# Side-chain chemistry of a minibinder against a bacterial DUF1540 domain-containing protein

A site made of loops poses a mixed chemical problem: exposed backbone groups and small polar side chains lie among hydrophobic ones, and a binder must accommodate them together. The target here, a bacterial DUF1540 domain-containing protein, presents such a surface to an 86-residue minibinder.

Target sequence: MTTATAPVSTCAATACAFNDSQSCTAVAITVGGVTGSASCTTFAELDVRAGLSDGRGQVGACHRVDCVHNSNLLCSASGIEVADSAACTTYEAR

Starting binder sequence: NLYSKLLKRKRARRRVGDITYEVEIGLYSSGEWEVDLWAYDSKTGEMLDRIAIESTSLKEVINRVQKKVHPEMFDMFIELLKKIKQ

All structures and binding changes are computed predictions, not laboratory measurements.

Initially, the binder's first helix lies against target Phe18, Val27, Val48 and Ala50 to Leu52. Its second helix also meets target Phe18 and runs from His63, past Thr30, Thr41 and Thr42, to Asp47. Each variant is made from and compared with the template, the best design so far.

## 1. K67L

With K67L, binding to the target drops, per the model. Binder Lys67, on the first helix, rests against target Leu52, as does leucine. Elsewhere, binder Pro71 leaves target Ala28, and binder Asp75 gains a hydrogen bond to target Thr42. These changes do not clearly explain the drop.

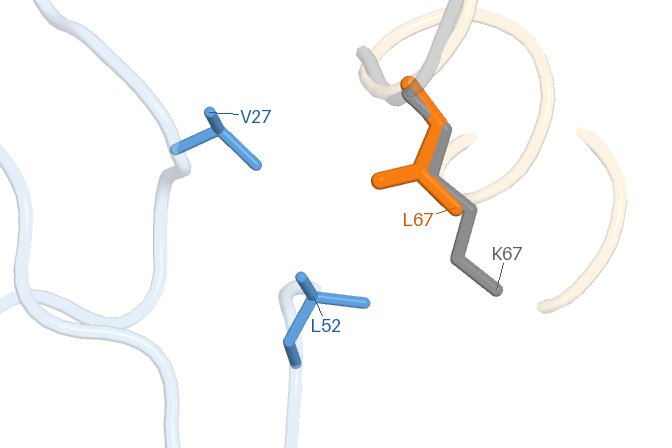
K67L beside target Val27 and Leu52, with the old side chain gray, the new one orange and target residues blue. Only one of the repeated predictions is pictured each time, with dashes for its possible hydrogen bonds; only those that persist from model to model count as bonds in the text.

## 2. F74P+D75S+I78V

The F74P+D75S+I78V variant is predicted to perform worse than the template. Binder Phe74 covers target Phe18 and Thr42, whereas proline makes no stable contact. Binder Ser75 hydrogen-bonds to target Thr30 instead of Thr41, and binder Val78 still reaches target Phe18. Lost aromatic packing and proline's tendency to disrupt helices are plausible causes, though neither is isolated.

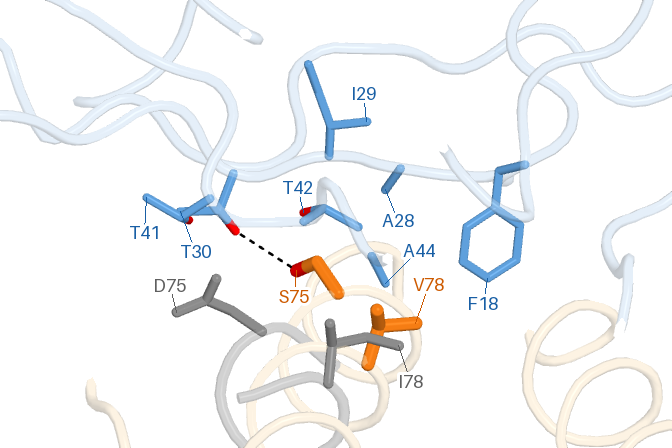
D75S and I78V with target residues including Phe18, Thr30, Thr41 and Thr42.

## 3. I25L

Carrying I25L, the design is predicted to bind more strongly than the template. Binder position 25 lies on the second strand, where neither residue steadily touches the target. The contacts offer no explanation, although leucine might alter packing within the binder. I25L is carried forward.

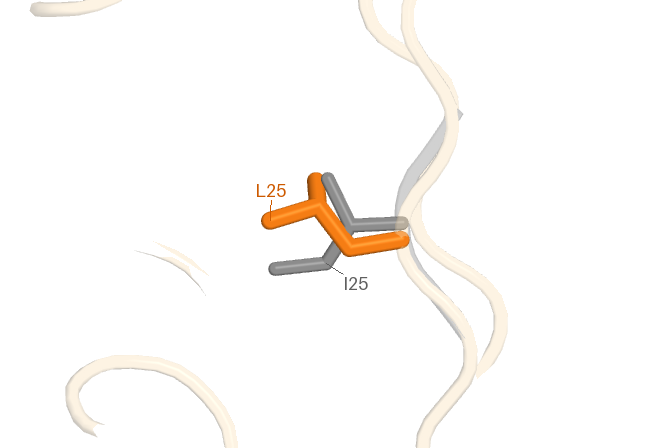
I25L, with no target residue near enough to be drawn.

## 4. P71I+E72V+K82E

For P71I+E72V+K82E, the computed consequence is weaker binding. On the second helix, binder Ile71 keeps proline's contacts with target Ala28 and Gly60 and adds Ile29. Valine cannot replace the hydrogen bond from binder Glu72 to target His63. Binder residue 82 reverses charge and bonds to the target backbone at Glu45 instead of Thr41 and Phe43. The polar losses may outweigh the added packing.

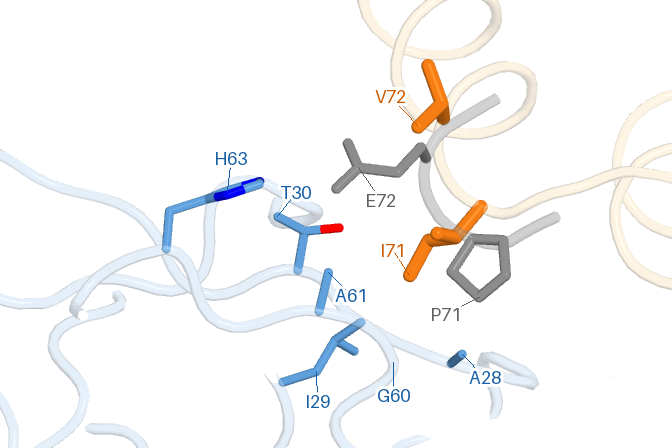
P71I and E72V with target residues including Ala28, Ile29, Gly60 and His63.

## 5. E72D+I78M

With E72D+I78M, modelled binding drops sharply. The shorter binder Asp72 only grazes target Ala61 and His63, without glutamate's hydrogen bond. Binder Ile78 lies against target Phe18 and Thr42, while methionine retains only Phe18. Both mutations may loosen the second helix's fit, but this variant cannot separate them.

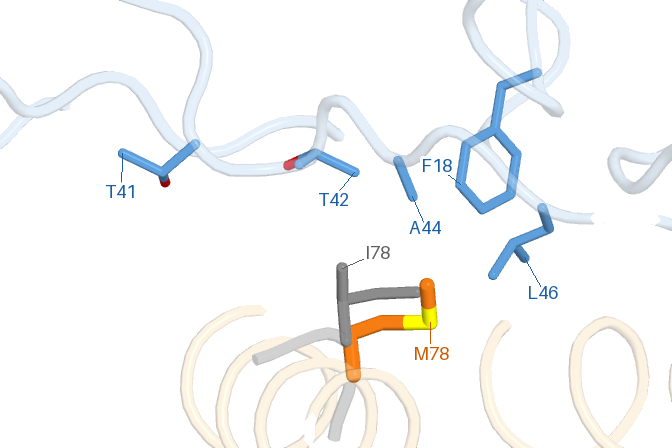
I78M with target Phe18, Thr41, Thr42, Ala44 and Leu46.

## 6. I78M+K83E

Against the target, the I78M+K83E variant performs worse than the template in the prediction. Binder Met78 again misses target Thr42, and binder position 83 has no steady target contact with either charge. The hydrogen bond from binder Glu72 to target His63 also disappears, suggesting effects beyond the mutated positions.

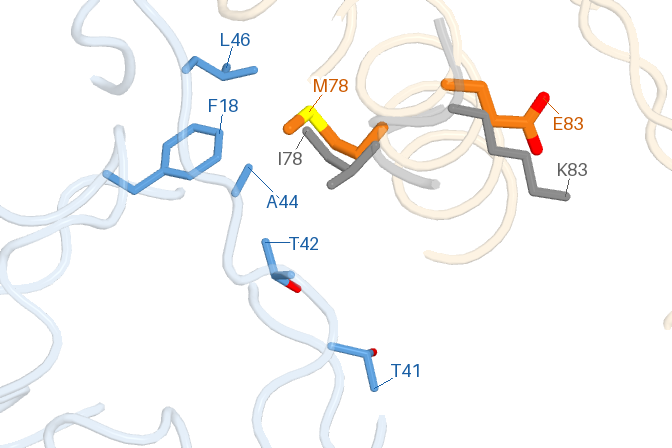
I78M and K83E with target residues including Phe18, Thr42 and Leu46.

## 7. Q66R+E72R+K82R

Carrying Q66R+E72R+K82R, the design is expected to bind far more weakly than the template. The original binder residues all form hydrogen bonds with the target: Gln66 to the Val27 backbone, Glu72 to His63, and Lys82 to the Thr41 and Phe43 backbone. The variant cannot be placed reliably, so its contacts are unknown. Bulky, positively charged arginines may fit this polar arrangement poorly.

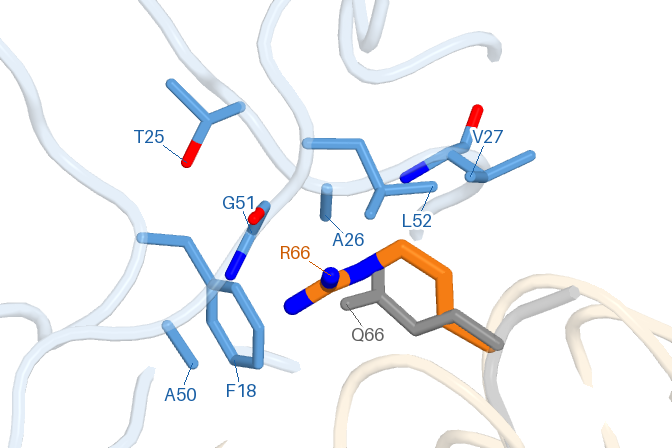
Q66R, laid onto the template's pose, with target residues including Phe18, Val27 and Leu52.

## 8. Q66I

For Q66I, the prediction is that binding holds about steady. Binder residue 66 gives up its hydrogen bond to the target Val27 backbone but stays against that residue and adds target Phe18 and Leu52. Broader hydrophobic contact appears to offset the lost bond. The template keeps glutamine.

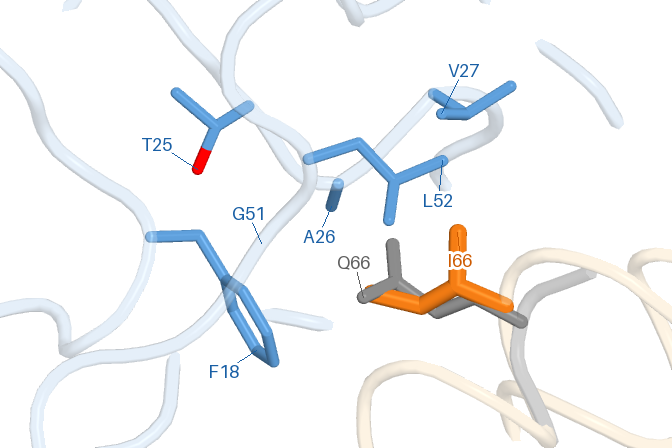
Q66I with target residues including Phe18, Val27 and Leu52.

## 9. L58N+I62F

With L58N+I62F, binding falls steeply, per the model. In the template's first helix, Leu58 meets target Val48, and Ile62 sits against target Phe18 and Ala50. No reliable placement emerges for the variant. Asparagine may be too polar for this hydrophobic patch, phenylalanine too large, or both.

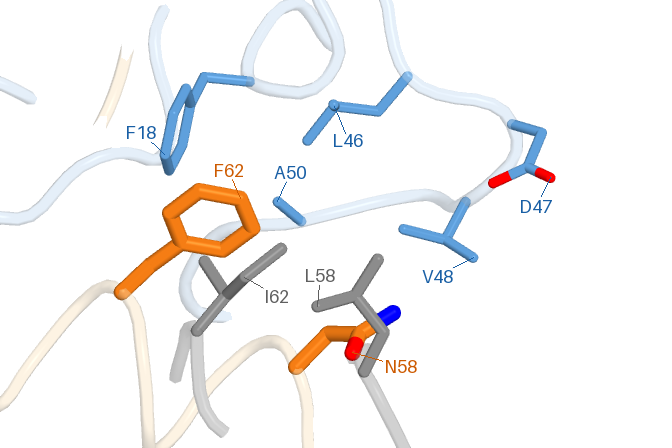
L58N and I62F with target residues including Phe18, Val48 and Ala50.

## 10. I78M

The I78M variant is computed to perform worse than the template. Binder residue 78 keeps target Phe18 but loses Thr42, and binder Pro71 parts from target Ala28. Methionine is thus unfavorable on its own, perhaps because a compact, branched side chain fits here better than a long, flexible one.

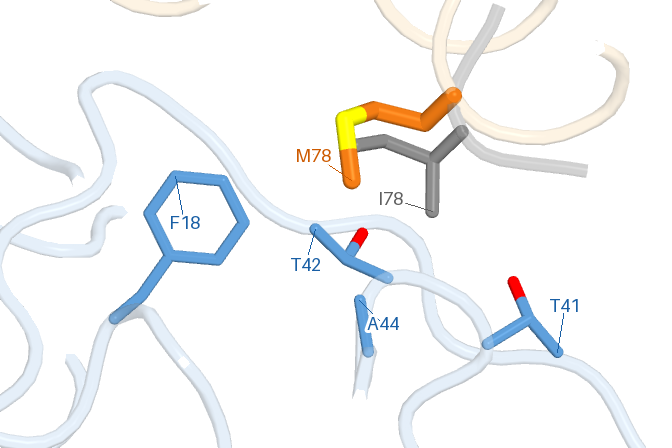
I78M with target Phe18, Thr41, Thr42 and Ala44.

## 11. E72D

Carrying E72D, the design is predicted to be a weaker binder than the template. Binder Asp72 keeps the hydrogen bond to target His63, and binder Pro71 gains one to target Thr30. Farther along the helix, Ile78 loses target Thr42 and Lys82 loses its bond to the target Thr41 backbone. Reaching the histidine with a shorter acid may require the helix to adjust.

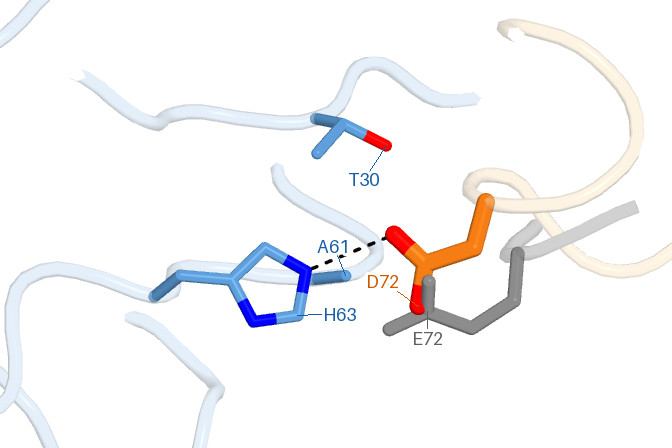
E72D with target Thr30, Ala61 and His63.

## 12. I53F+L58P+E60D

For I53F+L58P+E60D, the modelled consequence is much weaker binding. Of the original binder residues, only Leu58 steadily touches the target, at Val48; Ile53 on the fourth strand and Glu60 on the first helix do not. The variant's position is too uncertain to assign contacts. Proline may distort the first helix, though the other mutations could also disturb the fold.

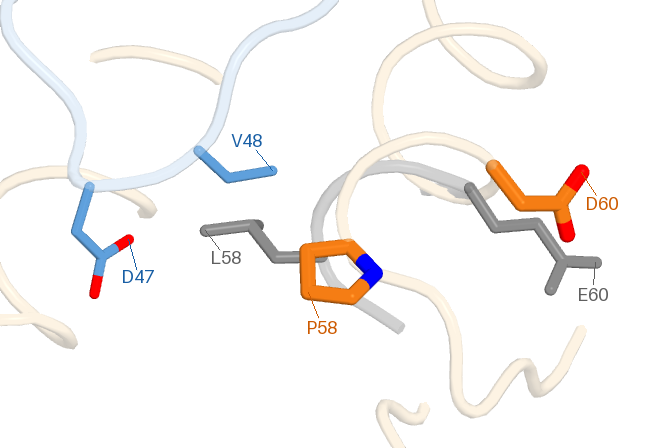
L58P and E60D with target Asp47 and Val48.

## 13. L58Y+K67I+D75Q

With L58Y+K67I+D75Q, predicted binding drops sharply. Binder Tyr58 keeps target Val48 and adds a hydrogen bond to Asp47. Binder residue 67 moves from target Leu52 to Val27, and binder Gln75 bonds to the target backbone at Thr41 and Phe43. The whole binder shifts, separating its Ile62 from target Phe18 and its Gln66 from target Val27. The new bonds apparently do not compensate for this displacement.

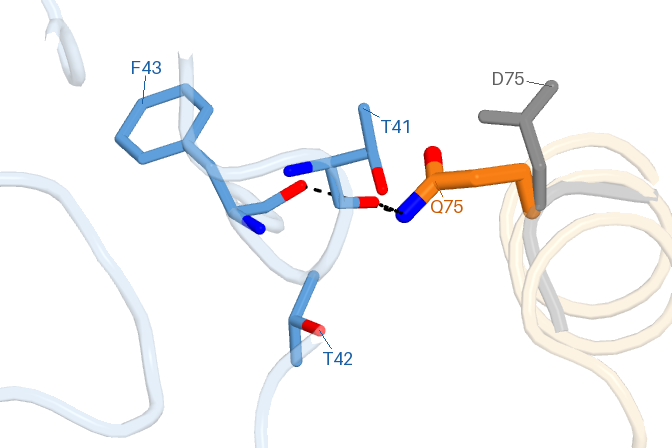
D75Q, with the template laid onto the variant's pose, beside target Thr41, Thr42 and Phe43.

## 14. K67L

The K67L variant, now on the template containing I25L, performs worse in the model. Contact with target Leu52 persists, while binder Ile78 loses target Thr42 and binder Lys82 loses its bond to the target Thr41 backbone. These losses differ from those in variant 1, so the preference for lysine may reflect its charge or solvation.

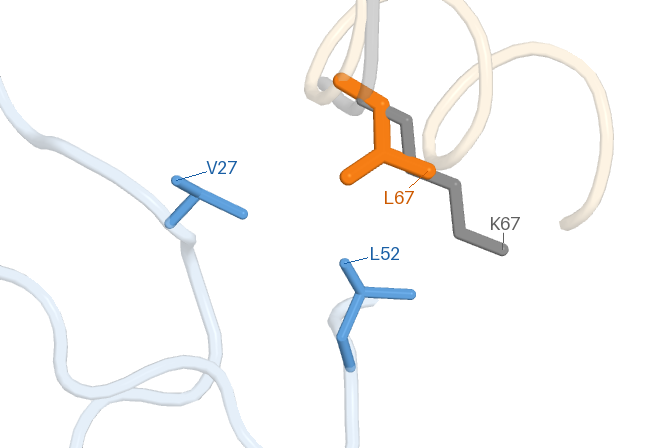
K67L with target Val27 and Leu52.

## 15. L58I+E72D+D75V

Carrying L58I+E72D+D75V, the design is expected to bind more strongly than the template. Binder Ile58 preserves contact with target Val48. Binder Asp72 hydrogen-bonds to target Thr30 as well as His63, and the binder backbone at positions 71 and 72 also engages Thr30. Binder Val75 replaces aspartate's hydrogen bond to target Thr41 with packing against Thr41 and Thr42, while binder Lys82 trades its bonds to the target backbone for contact with Leu46.

Since E72D alone is unfavorable, its partners evidently matter. One possibility is that valine suits the threonine methyl groups and avoids burying a charge. All three mutations are carried forward.

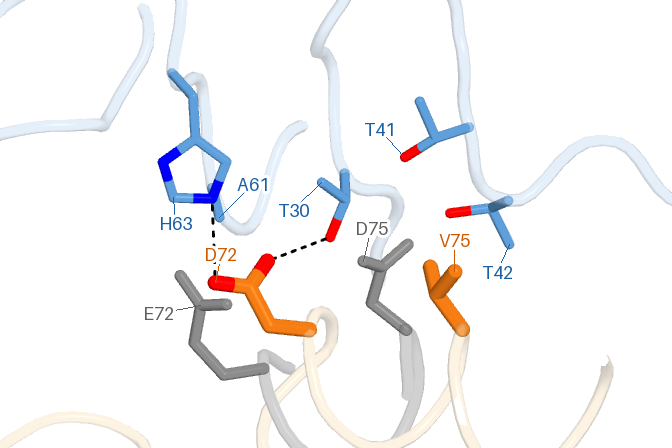
E72D and D75V with target Thr30, Thr41, Thr42, Ala61 and His63.

## 16. Q66I+F74L

For Q66I+F74L, the computed consequence is improved binding. Binder residue 66 leaves target Val27 and settles against Phe18, Ala26, Gly51 and Leu52. The smaller binder Leu74 keeps target Thr42 but releases Phe18. Binder Ile78 gains target Thr42 and Ala44, while binder Ile58 loses target Val48. Because Q66I alone is neutral on an earlier template, removing the ring may help the aliphatic side chains fit around target Phe18. Both mutations are carried forward.

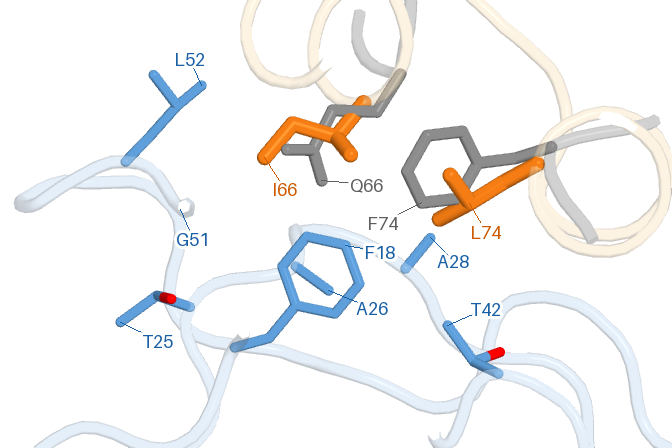
Q66I and F74L with target residues including Phe18, Ala26, Thr42 and Leu52.

## 17. K10R+R14M+I78M

With K10R+R14M+I78M, binding falls steeply, per the model. Binder Lys10 and Arg14, on the first strand, have no stable target contacts, whereas binder Ile78 touches target Phe18, Thr42 and Ala44. The variant has no dependable placement. I78M is a plausible contributor, given variant 10, but the strand mutations cannot be excluded. The template is unchanged.

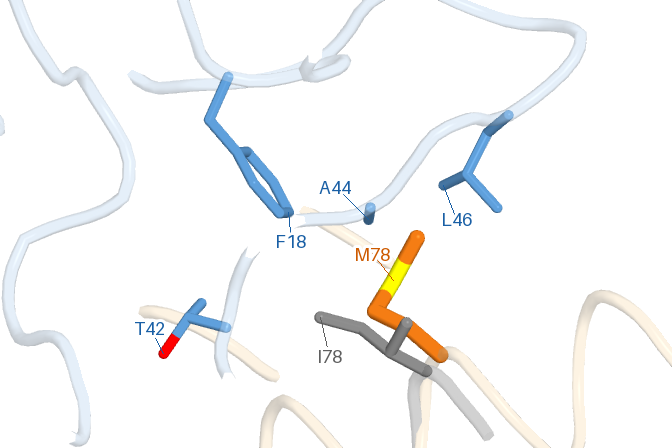
I78M, laid onto the template's pose, with target Phe18, Thr42, Ala44 and Leu46.

## What the target favors

The best design is variant 16, carrying I25L+L58I+Q66I+E72D+F74L+D75V. It is predicted to bind far better than the starting design, with a confidently modelled interface.

Final binder sequence: NLYSKLLKRKRARRRVGDITYEVELGLYSSGEWEVDLWAYDSKTGEMLDRIAIESTSIKEVINRVIKKVHPDMLVMFIELLKKIKQ

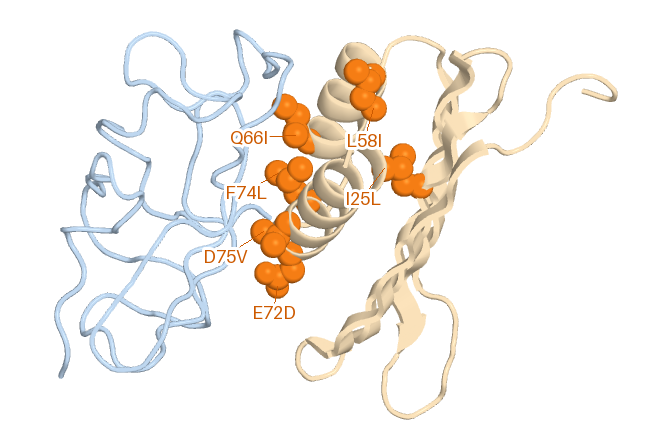
The final complex, with the target pale blue, the binder pale orange and side chains that differ from the start as orange spheres.

The predictions favor a branched aliphatic center: binder Ile62, Ile66 and Ile78 around target Phe18, with binder Leu74 and Val75 against the target's threonines. Polar contacts flank it. Binder Asn63 bonds to the target Gly51 backbone, the binder Pro71 backbone to target Thr30, and binder Asp72 to target Thr30 and His63, while binder Lys85 forms a salt bridge with target Asp47. The binder's Asn63 and Lys85 are never varied, so their importance is inferred from contacts alone.

The predictions also favor leucine at binder position 25 and lysine at 67, and support the mutations at 58, 66, 72, 74 and 75 only in combination. They disfavor methionine at 78 and leucine at 67. On the less direct evidence of combined mutations, they also argue against new prolines in the helices, several arginines at the interface, and polar or aromatic replacements at 58 and 62.